# Designing a minibinder against the UPF0145 protein Halru_0581

The target is Halru_0581, a member of the UPF0145 family, and the sequence used here may be just one domain of it. The binder is a 75-residue miniprotein.

Target sequence: MEIVTTETIPDEEIEEALGIARGNTVKARNVGRDITQSIRNITGGELKAYSELLTDARDEAIARMTDDAAAMGADAVVNVRMESSEIAGGSSEVIAYGTAVTLQ

Starting binder: SAKARSLREQAEEFEEIAEAAARRQGLGVTVRFDLDPETGRVLELTFTGDPNRPIPDDVIEFARAQRDFLRFLAQ

In silico complex, binder last:
Amino acid sequence: MEIVTTETIPDEEIEEALGIARGNTVKARNVGRDITQSIRNITGGELKAYSELLTDARDEAIARMTDDAAAMGADAVVNVRMESSEIAGGSSEVIAYGTAVTLQ
Amino acid sequence: SAKARSLREQAEEFEEIAEAAARRQGLGVTVRFDLDPETGRVLELTFTGDPNRPIPDDVIEFARAQRDFLRFLAQ
Repeated sequence: MEIVTTETIPDEEIEEALGIARGNTVKARNVGRDITQSIRNITGGELKAYSELLTDARDEAIARMTDDAAAMGADAVVNVRMESSEIAGGSSEVIAYGTAVTLQ
Repeated sequence: SAKARSLREQAEEFEEIAEAAARRQGLGVTVRFDLDPETGRVLELTFTGDPNRPIPDDVIEFARAQRDFLRFLAQ
């Protein structure tokens, strides 16, 4: 399945828009903790762990969006956007979404 | 564009995180993602700091991971 952030896919024609595909990862297991405070106290090993957490959450959100699109019978997802509140907020969610489409 | 502006905002947050991590280790490091203002593509990732002190590997690795993410979003 093709995943793009553009409205179109080079050399492909969109046949039909099927709807919004979306996937999210919820990371607020420790809801009472301020992640901004944790980052300010971060050690070298903790920065690496945080970086891996971000990467894993992003990959999972994309995978869930892709599965959602596949369940619709999509060939691709266009206009893909990702949003994350983890950088500035105390709780975190990574969301991926786009328009599920078929290709001719 | 709204996409390029969103990418700029995300890049600035990653810069702040990387700089804060370096500062906790006693290092004044500037981390900068240079983005194309029209497309939001990352043109360059630069680190500026004390020439006599190496930039910590974890700061570099964090910034590079976020560069790859920003490049994905700018496609």

The site on the target combines a helical stretch (I39 through I62), strand residues R81 and M82, and loop residues around T5. In the starting design, the binder's first helix sets I17, A21 and R24 against target I39, Y50, L47 and N41. Its second helix runs from target G44 past R58 to M82, and both chain ends reach T5. Mutations always refer to the binder.

All structures and binding effects here are computed rather than measured, so they could be mistaken.

## E13V

This variant scores about the same as the starting design. E13, on the first helix, has no lasting contact with the target, while valine reaches target I87. That extra nonpolar contact brings no apparent benefit, so E13 stays.

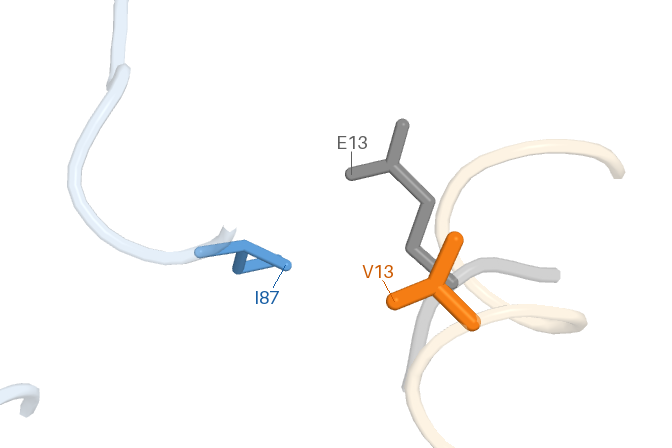
E13V beside target I87, with the old side chain in gray, the new one in orange and target residues in blue. Here and below, any dashes link polar atoms that lie close in one sampled model; only those that persist from model to model count as bonds in the text.

## F62S and Q66M

The pair underperforms the starting design in silico. On the second helix, F62 rests against target L47, Y50 and S51, and Q66 hydrogen bonds to target R58. The variant has no reliable binding pose. Serine gives up a broad nonpolar surface and methionine is a poor hydrogen-bond partner, so either could be responsible. Neither is kept.

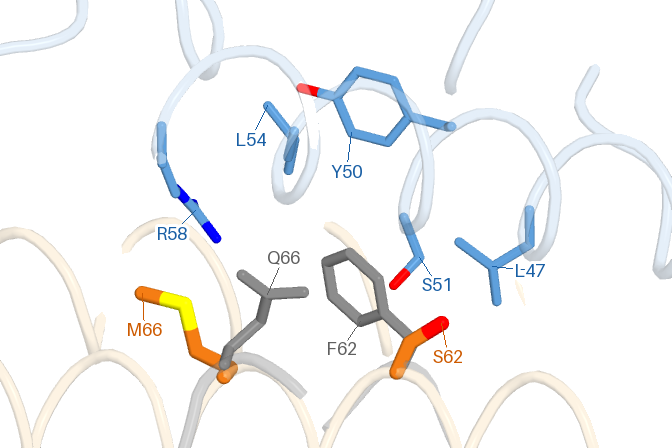
F62S and Q66M with target L47, Y50, S51, L54 and R58.

## F69Y

F69Y is expected to enhance affinity and becomes the best design so far. F69, on the second helix, lies against target R58 and M82. Tyrosine keeps the R58 contact but not M82, and binder Q75 gains a hydrogen bond to the backbone of target T5. A ring with a polar tip may suit the arginine, although no hydrogen bond from the hydroxyl is seen.

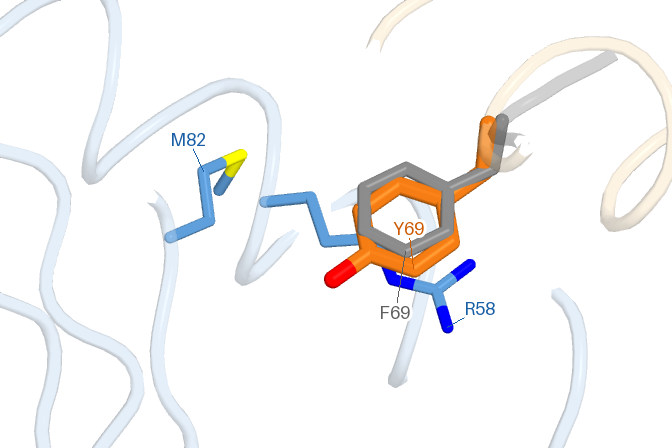
F69Y with target R58 and M82.

## E13I

Isoleucine at position 13 scores far below the best design so far and is dropped. The glutamate has no regular target partner, yet the variant cannot be placed with confidence. Valine was tolerated here before F69Y came in, and the contacts don't explain why such a similar residue fares so differently.

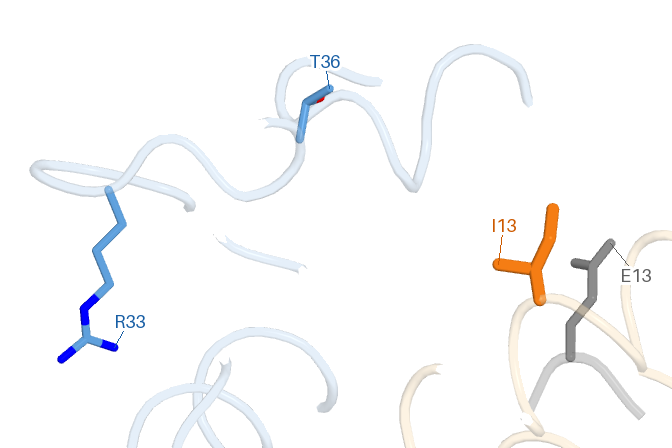
E13I with target R33 and T36.

## K3R and F14A

Together these are predicted to reduce affinity sharply, and both are discarded. K3, in the N-terminal loop, only grazes target T5, and F14, on the first helix, only grazes target R58. The variant's pose is uncertain. K3R preserves the charge, whereas F14A removes a whole ring that may support the binder's helices. That makes F14A the likelier suspect, though it isn't tested alone.

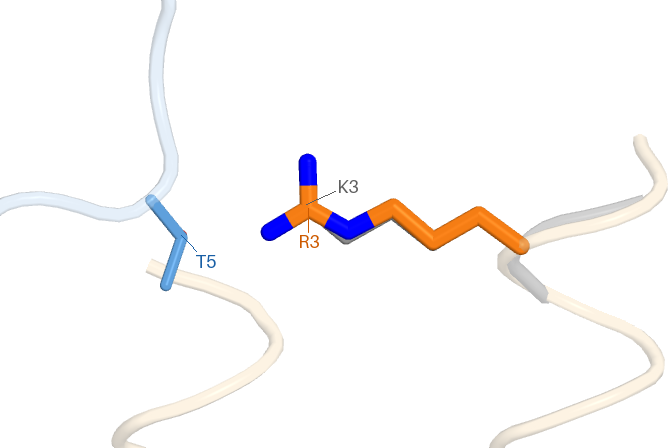
K3R near target T5.

## A2Y

This variant outperforms the best design so far in silico and takes its place. Neither alanine nor tyrosine at this N-terminal loop position makes a consistent target contact. Farther away, binder R24 gains a hydrogen bond to the backbone of target R40. The effect seems indirect, and the local contacts offer no explanation.

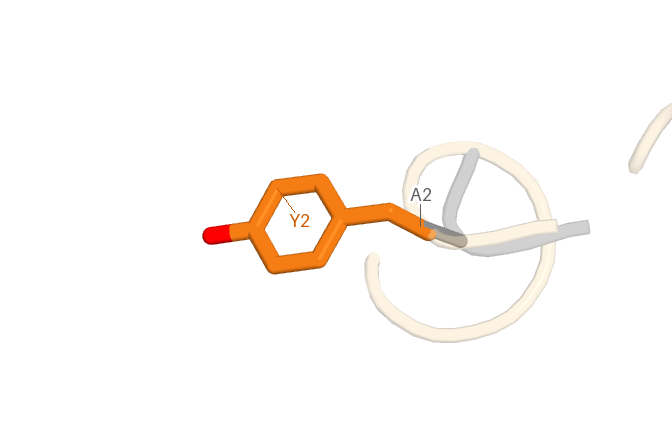
A2Y, with no target residue close enough to draw.

## R24Y, F62L and A65F

The triple mutant scores far below the best design so far and is set aside. R24 had bonded to the target R40 backbone while lying along R40, N41 and I42. F62 had covered target L47, Y50 and S51, and A65, also on the second helix, sat at the margin of S51 and T55. No dependable pose remains. Lost hydrogen bonding, a smaller residue at 62 and crowding at 65 are all plausible causes.

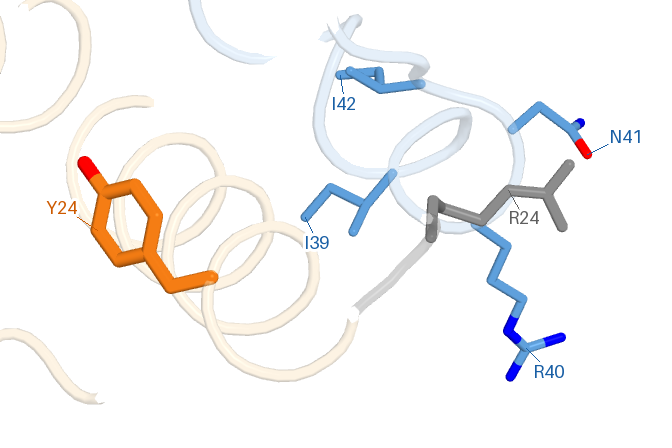
R24Y with target I39, R40, N41 and I42.

## F72W

F72W underperforms in silico, so phenylalanine stays. Near the end of the second helix, F72 touches target I3, T5, I62 and M82, while tryptophan retains only I62 and M82. Binder K3 picks up target R81, but binder I17 loses target I39. In this background, the larger ring may shift how the binder sits.

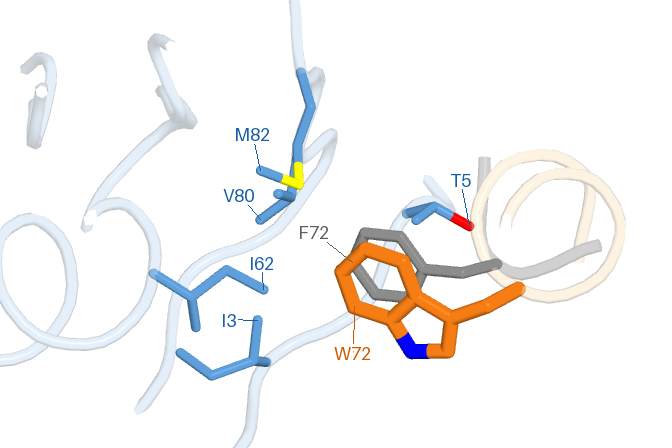
F72W with target I3, T5, I62, V80 and M82.

## E16R and Y69R

A large drop in affinity is predicted for this pair, and neither is carried forward. E16, on the first helix, has no persistent target contact, but Y69 leans on target R58. The variant lacks a convincing pose. Arginine at 69 would put one positive charge beside another, a likely cost, though the charge reversal at 16 could also contribute.

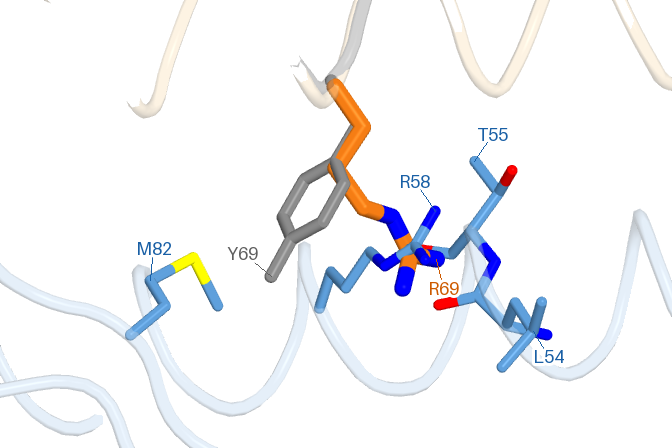
Y69R with target L54, T55, R58 and M82.

## E16P and L73E

This combination also scores far below the best design so far and is rejected. E16 is not an interface contact, while L73, at the end of the second helix, sits against target M82. No pose is trustworthy afterward. Proline can break the first helix, and glutamate puts a charge against a nonpolar methionine, so both are suspect.

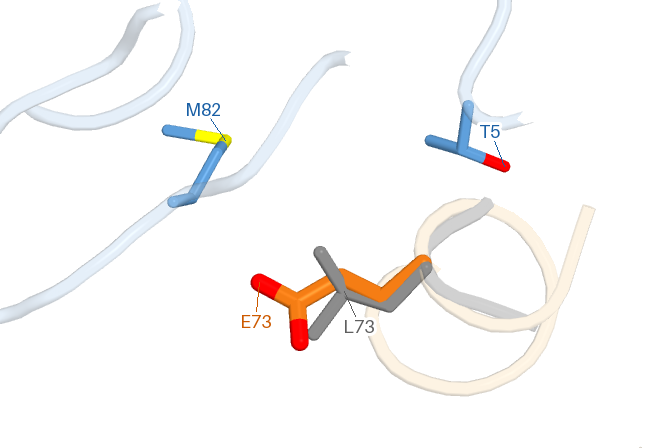
L73E with target T5 and M82.

## F14Y and R24N

These mutations are expected to enhance affinity, and both join the best design so far. Where F14 merely brushed target R58, Y14 hydrogen bonds to it. N24 gives up arginine's packing along target R40, N41 and I42, but hydrogen bonds to the backbone of I42 as well as R40. A short amide is well suited to exposed backbone. Binder Y69 also gains contact with target M82. Either mutation, or both, could account for the gain.

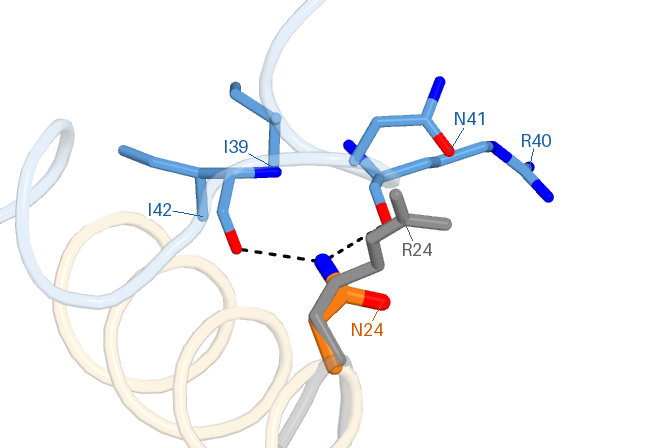
R24N with target I39, R40, N41 and I42.

## A21V and F62Y

The pair scores level with the best design so far and is not adopted. Valine at 21, on the first helix, meets target L47 just as alanine does. Tyrosine at 62 keeps phenylalanine's contacts with target L47, Y50 and S51. This patch appears to accept slight growth when the aromatic ring is preserved.

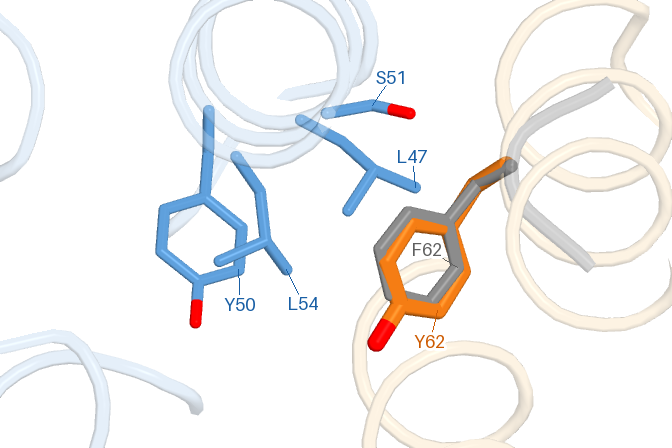
F62Y with target L47, Y50, S51 and L54.

## E61D

On this background, E61D underperforms by a wide margin in silico and is not kept. E61, on the second helix, has no stable target contact, yet the variant has no well-defined pose. Aspartate is less favorable in helices than glutamate, but the contacts don't account for so large a drop.

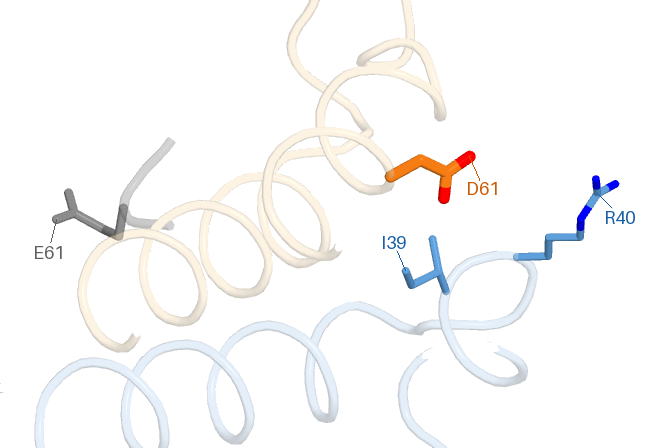
E61D with target I39 and R40.

## I17R and F62A

This variant is expected to reduce affinity greatly and is discarded. I17 had nestled against target I39, and F62 against target L47, Y50 and S51. With a charged residue at one position and only a methyl group at the other, the binder finds no credible pose. Losing nonpolar contact from both helices probably explains it, though the shares can't be separated.

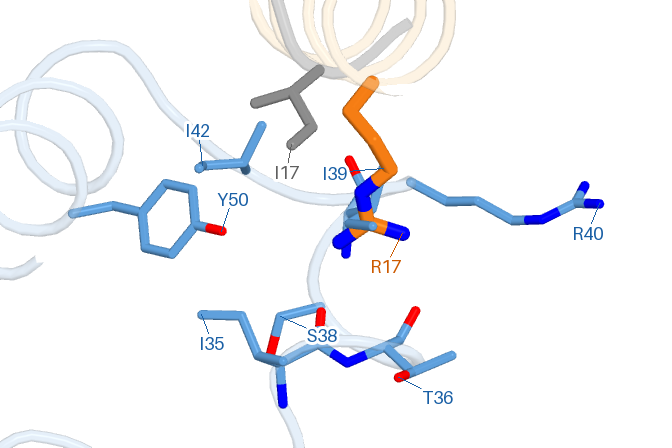
I17R with nearby target residues, including I39, R40, I42 and Y50.

## A21L and N24W

The double mutant scores far below the best design so far, so A21 and N24 remain. A21 had fitted against target L47, and N24 had bonded to the backbone of target R40 and I42. The variant's placement is unreliable. Leucine may be too long where valine was tolerated, and tryptophan is unlikely to reproduce the amide's hydrogen bonds.

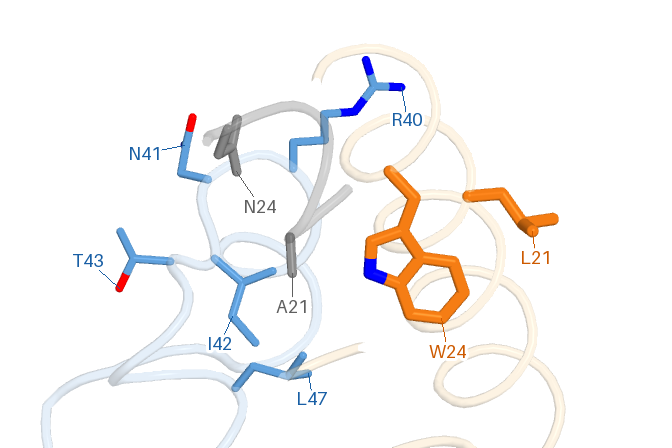
A21L and N24W with target R40, N41, I42, T43 and L47.

## K3N, A20E and F72W

This trio outperforms the best design so far in silico, and all three are carried forward. N3 drops lysine's faint contact with target T5. On the first helix, A20 had just skimmed target I39 and I42, whereas E20 lies against target R40, a suitable neighbor for an acid. W72 keeps the target T5 and I62 contacts that F72 makes in this background and adds M82.

The chain ends also rearrange. The backbone of binder S1 bonds to target R81, binder Y2 settles against target T5 and R81, and binder Q75 loses its bond to the T5 backbone. Since F72W alone underperformed earlier, its value may depend on context, or its companions may be supplying the gain.

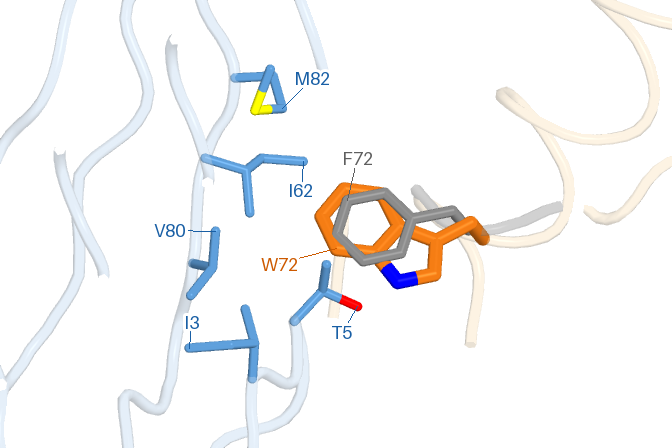
F72W with target I3, T5, I62, V80 and M82.

## E61D on the updated design

This time E61D scores about the same as the best design so far, which stays unchanged. Neither acid engages the target, although binder E20 gains contact with target I39. The earlier collapse therefore doesn't look like a general penalty on aspartate here.

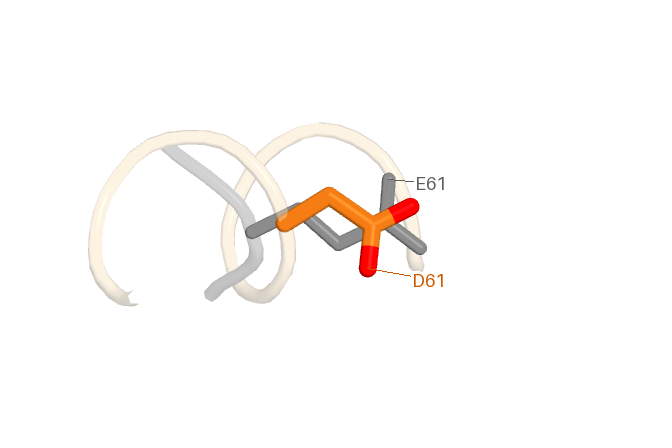
E61D, with no target residue within drawing range.

## S6E and E61D

The pair is predicted to enhance affinity and becomes the best design so far. S6, early in the first helix, has no firm target contact, while E6 forms a salt bridge with target R81. D61 still has no partner. Because E61D alone was neutral on the same background, S6E and its charge pairing most likely earn the credit.

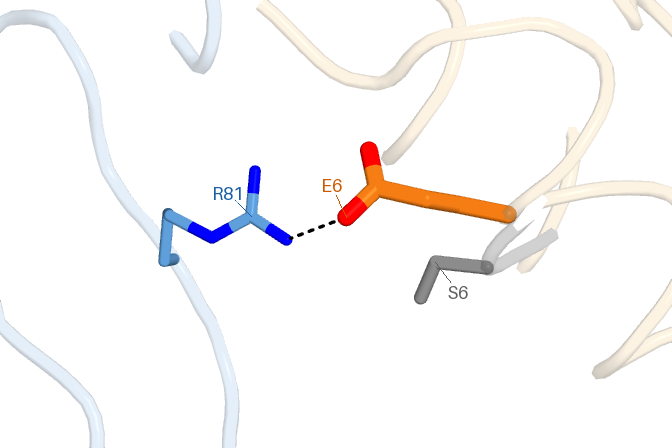
S6E with target R81.

## F62L

Leucine at 62 underperforms heavily in silico and is not kept. It still touches target L47 and Y50 but loses S51, and the binder shifts. Binder S1 and Y2 leave target T5, Y2 also leaves R81, and they meet target E86, K27 and R29 instead. Being nonpolar seems insufficient here, and a broad, flat ring may be what holds the pose.

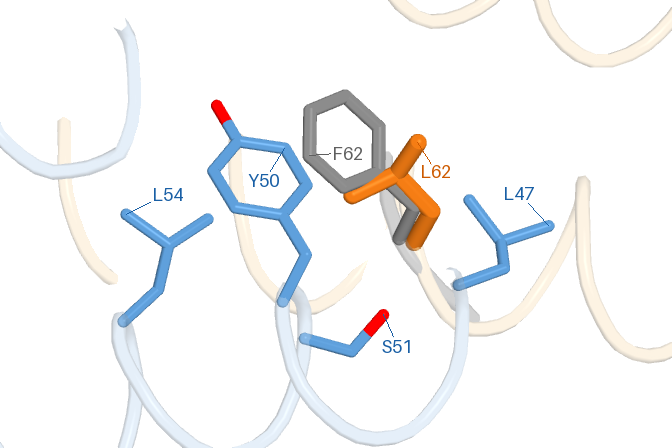
F62L with target L47, Y50, S51 and L54.

## The resulting design

The best design overall carries A2Y, K3N, S6E, F14Y, A20E, R24N, E61D, F69Y and F72W. It scores far above the starting design, and its interface is predicted with confidence.

Final binder: SYNARELREQAEEYEEIAEEAARNQGLGVTVRFDLDPETGRVLELTFTGDPNRPIPDDVIDFARAQRDYLRWLAQ

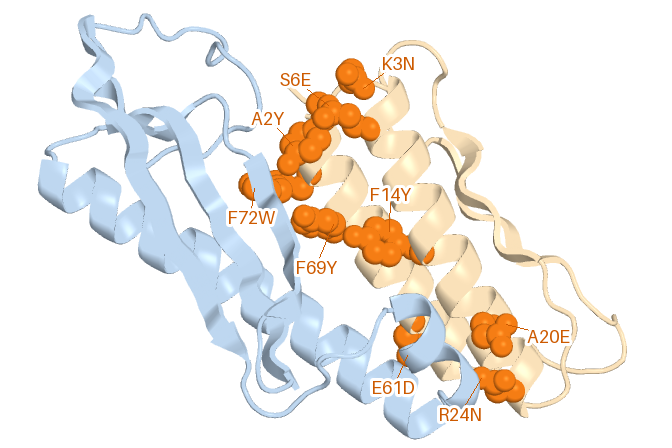
The final complex, with the target in pale blue, the binder in pale orange and side chains that differ from the start as orange spheres.

## What this target wants from a binder

The predictions favor an aromatic ring at binder position 62, covering target L47, Y50 and S51, flanked by nonpolar I17 against target I39 and a small residue at 21 against L47. Y69 and W72 extend the packing to target M82, with W72 also reaching I62 and T5, although tryptophan is favored only in combination.

Polar contacts surround this packing. The best design meets target R58 with hydrogen bonds from Y14 and Q66, the backbone of target R40 and I42 with the amide of N24, and target R81 with the acid of E6. Binder S1, Y2 and L73 gather around target T5.

The predictions argue most directly against losing the ring at 62. Evidence from combined mutations also cautions against charges at 17 or 73, arginine facing target R58, bulky residues at 21, 24 or 65, alanine at 14 and proline within a helix. Even positions off the interface, such as 13 and 61, can give very different predicted outcomes and are worth rechecking whenever the rest of the binder changes.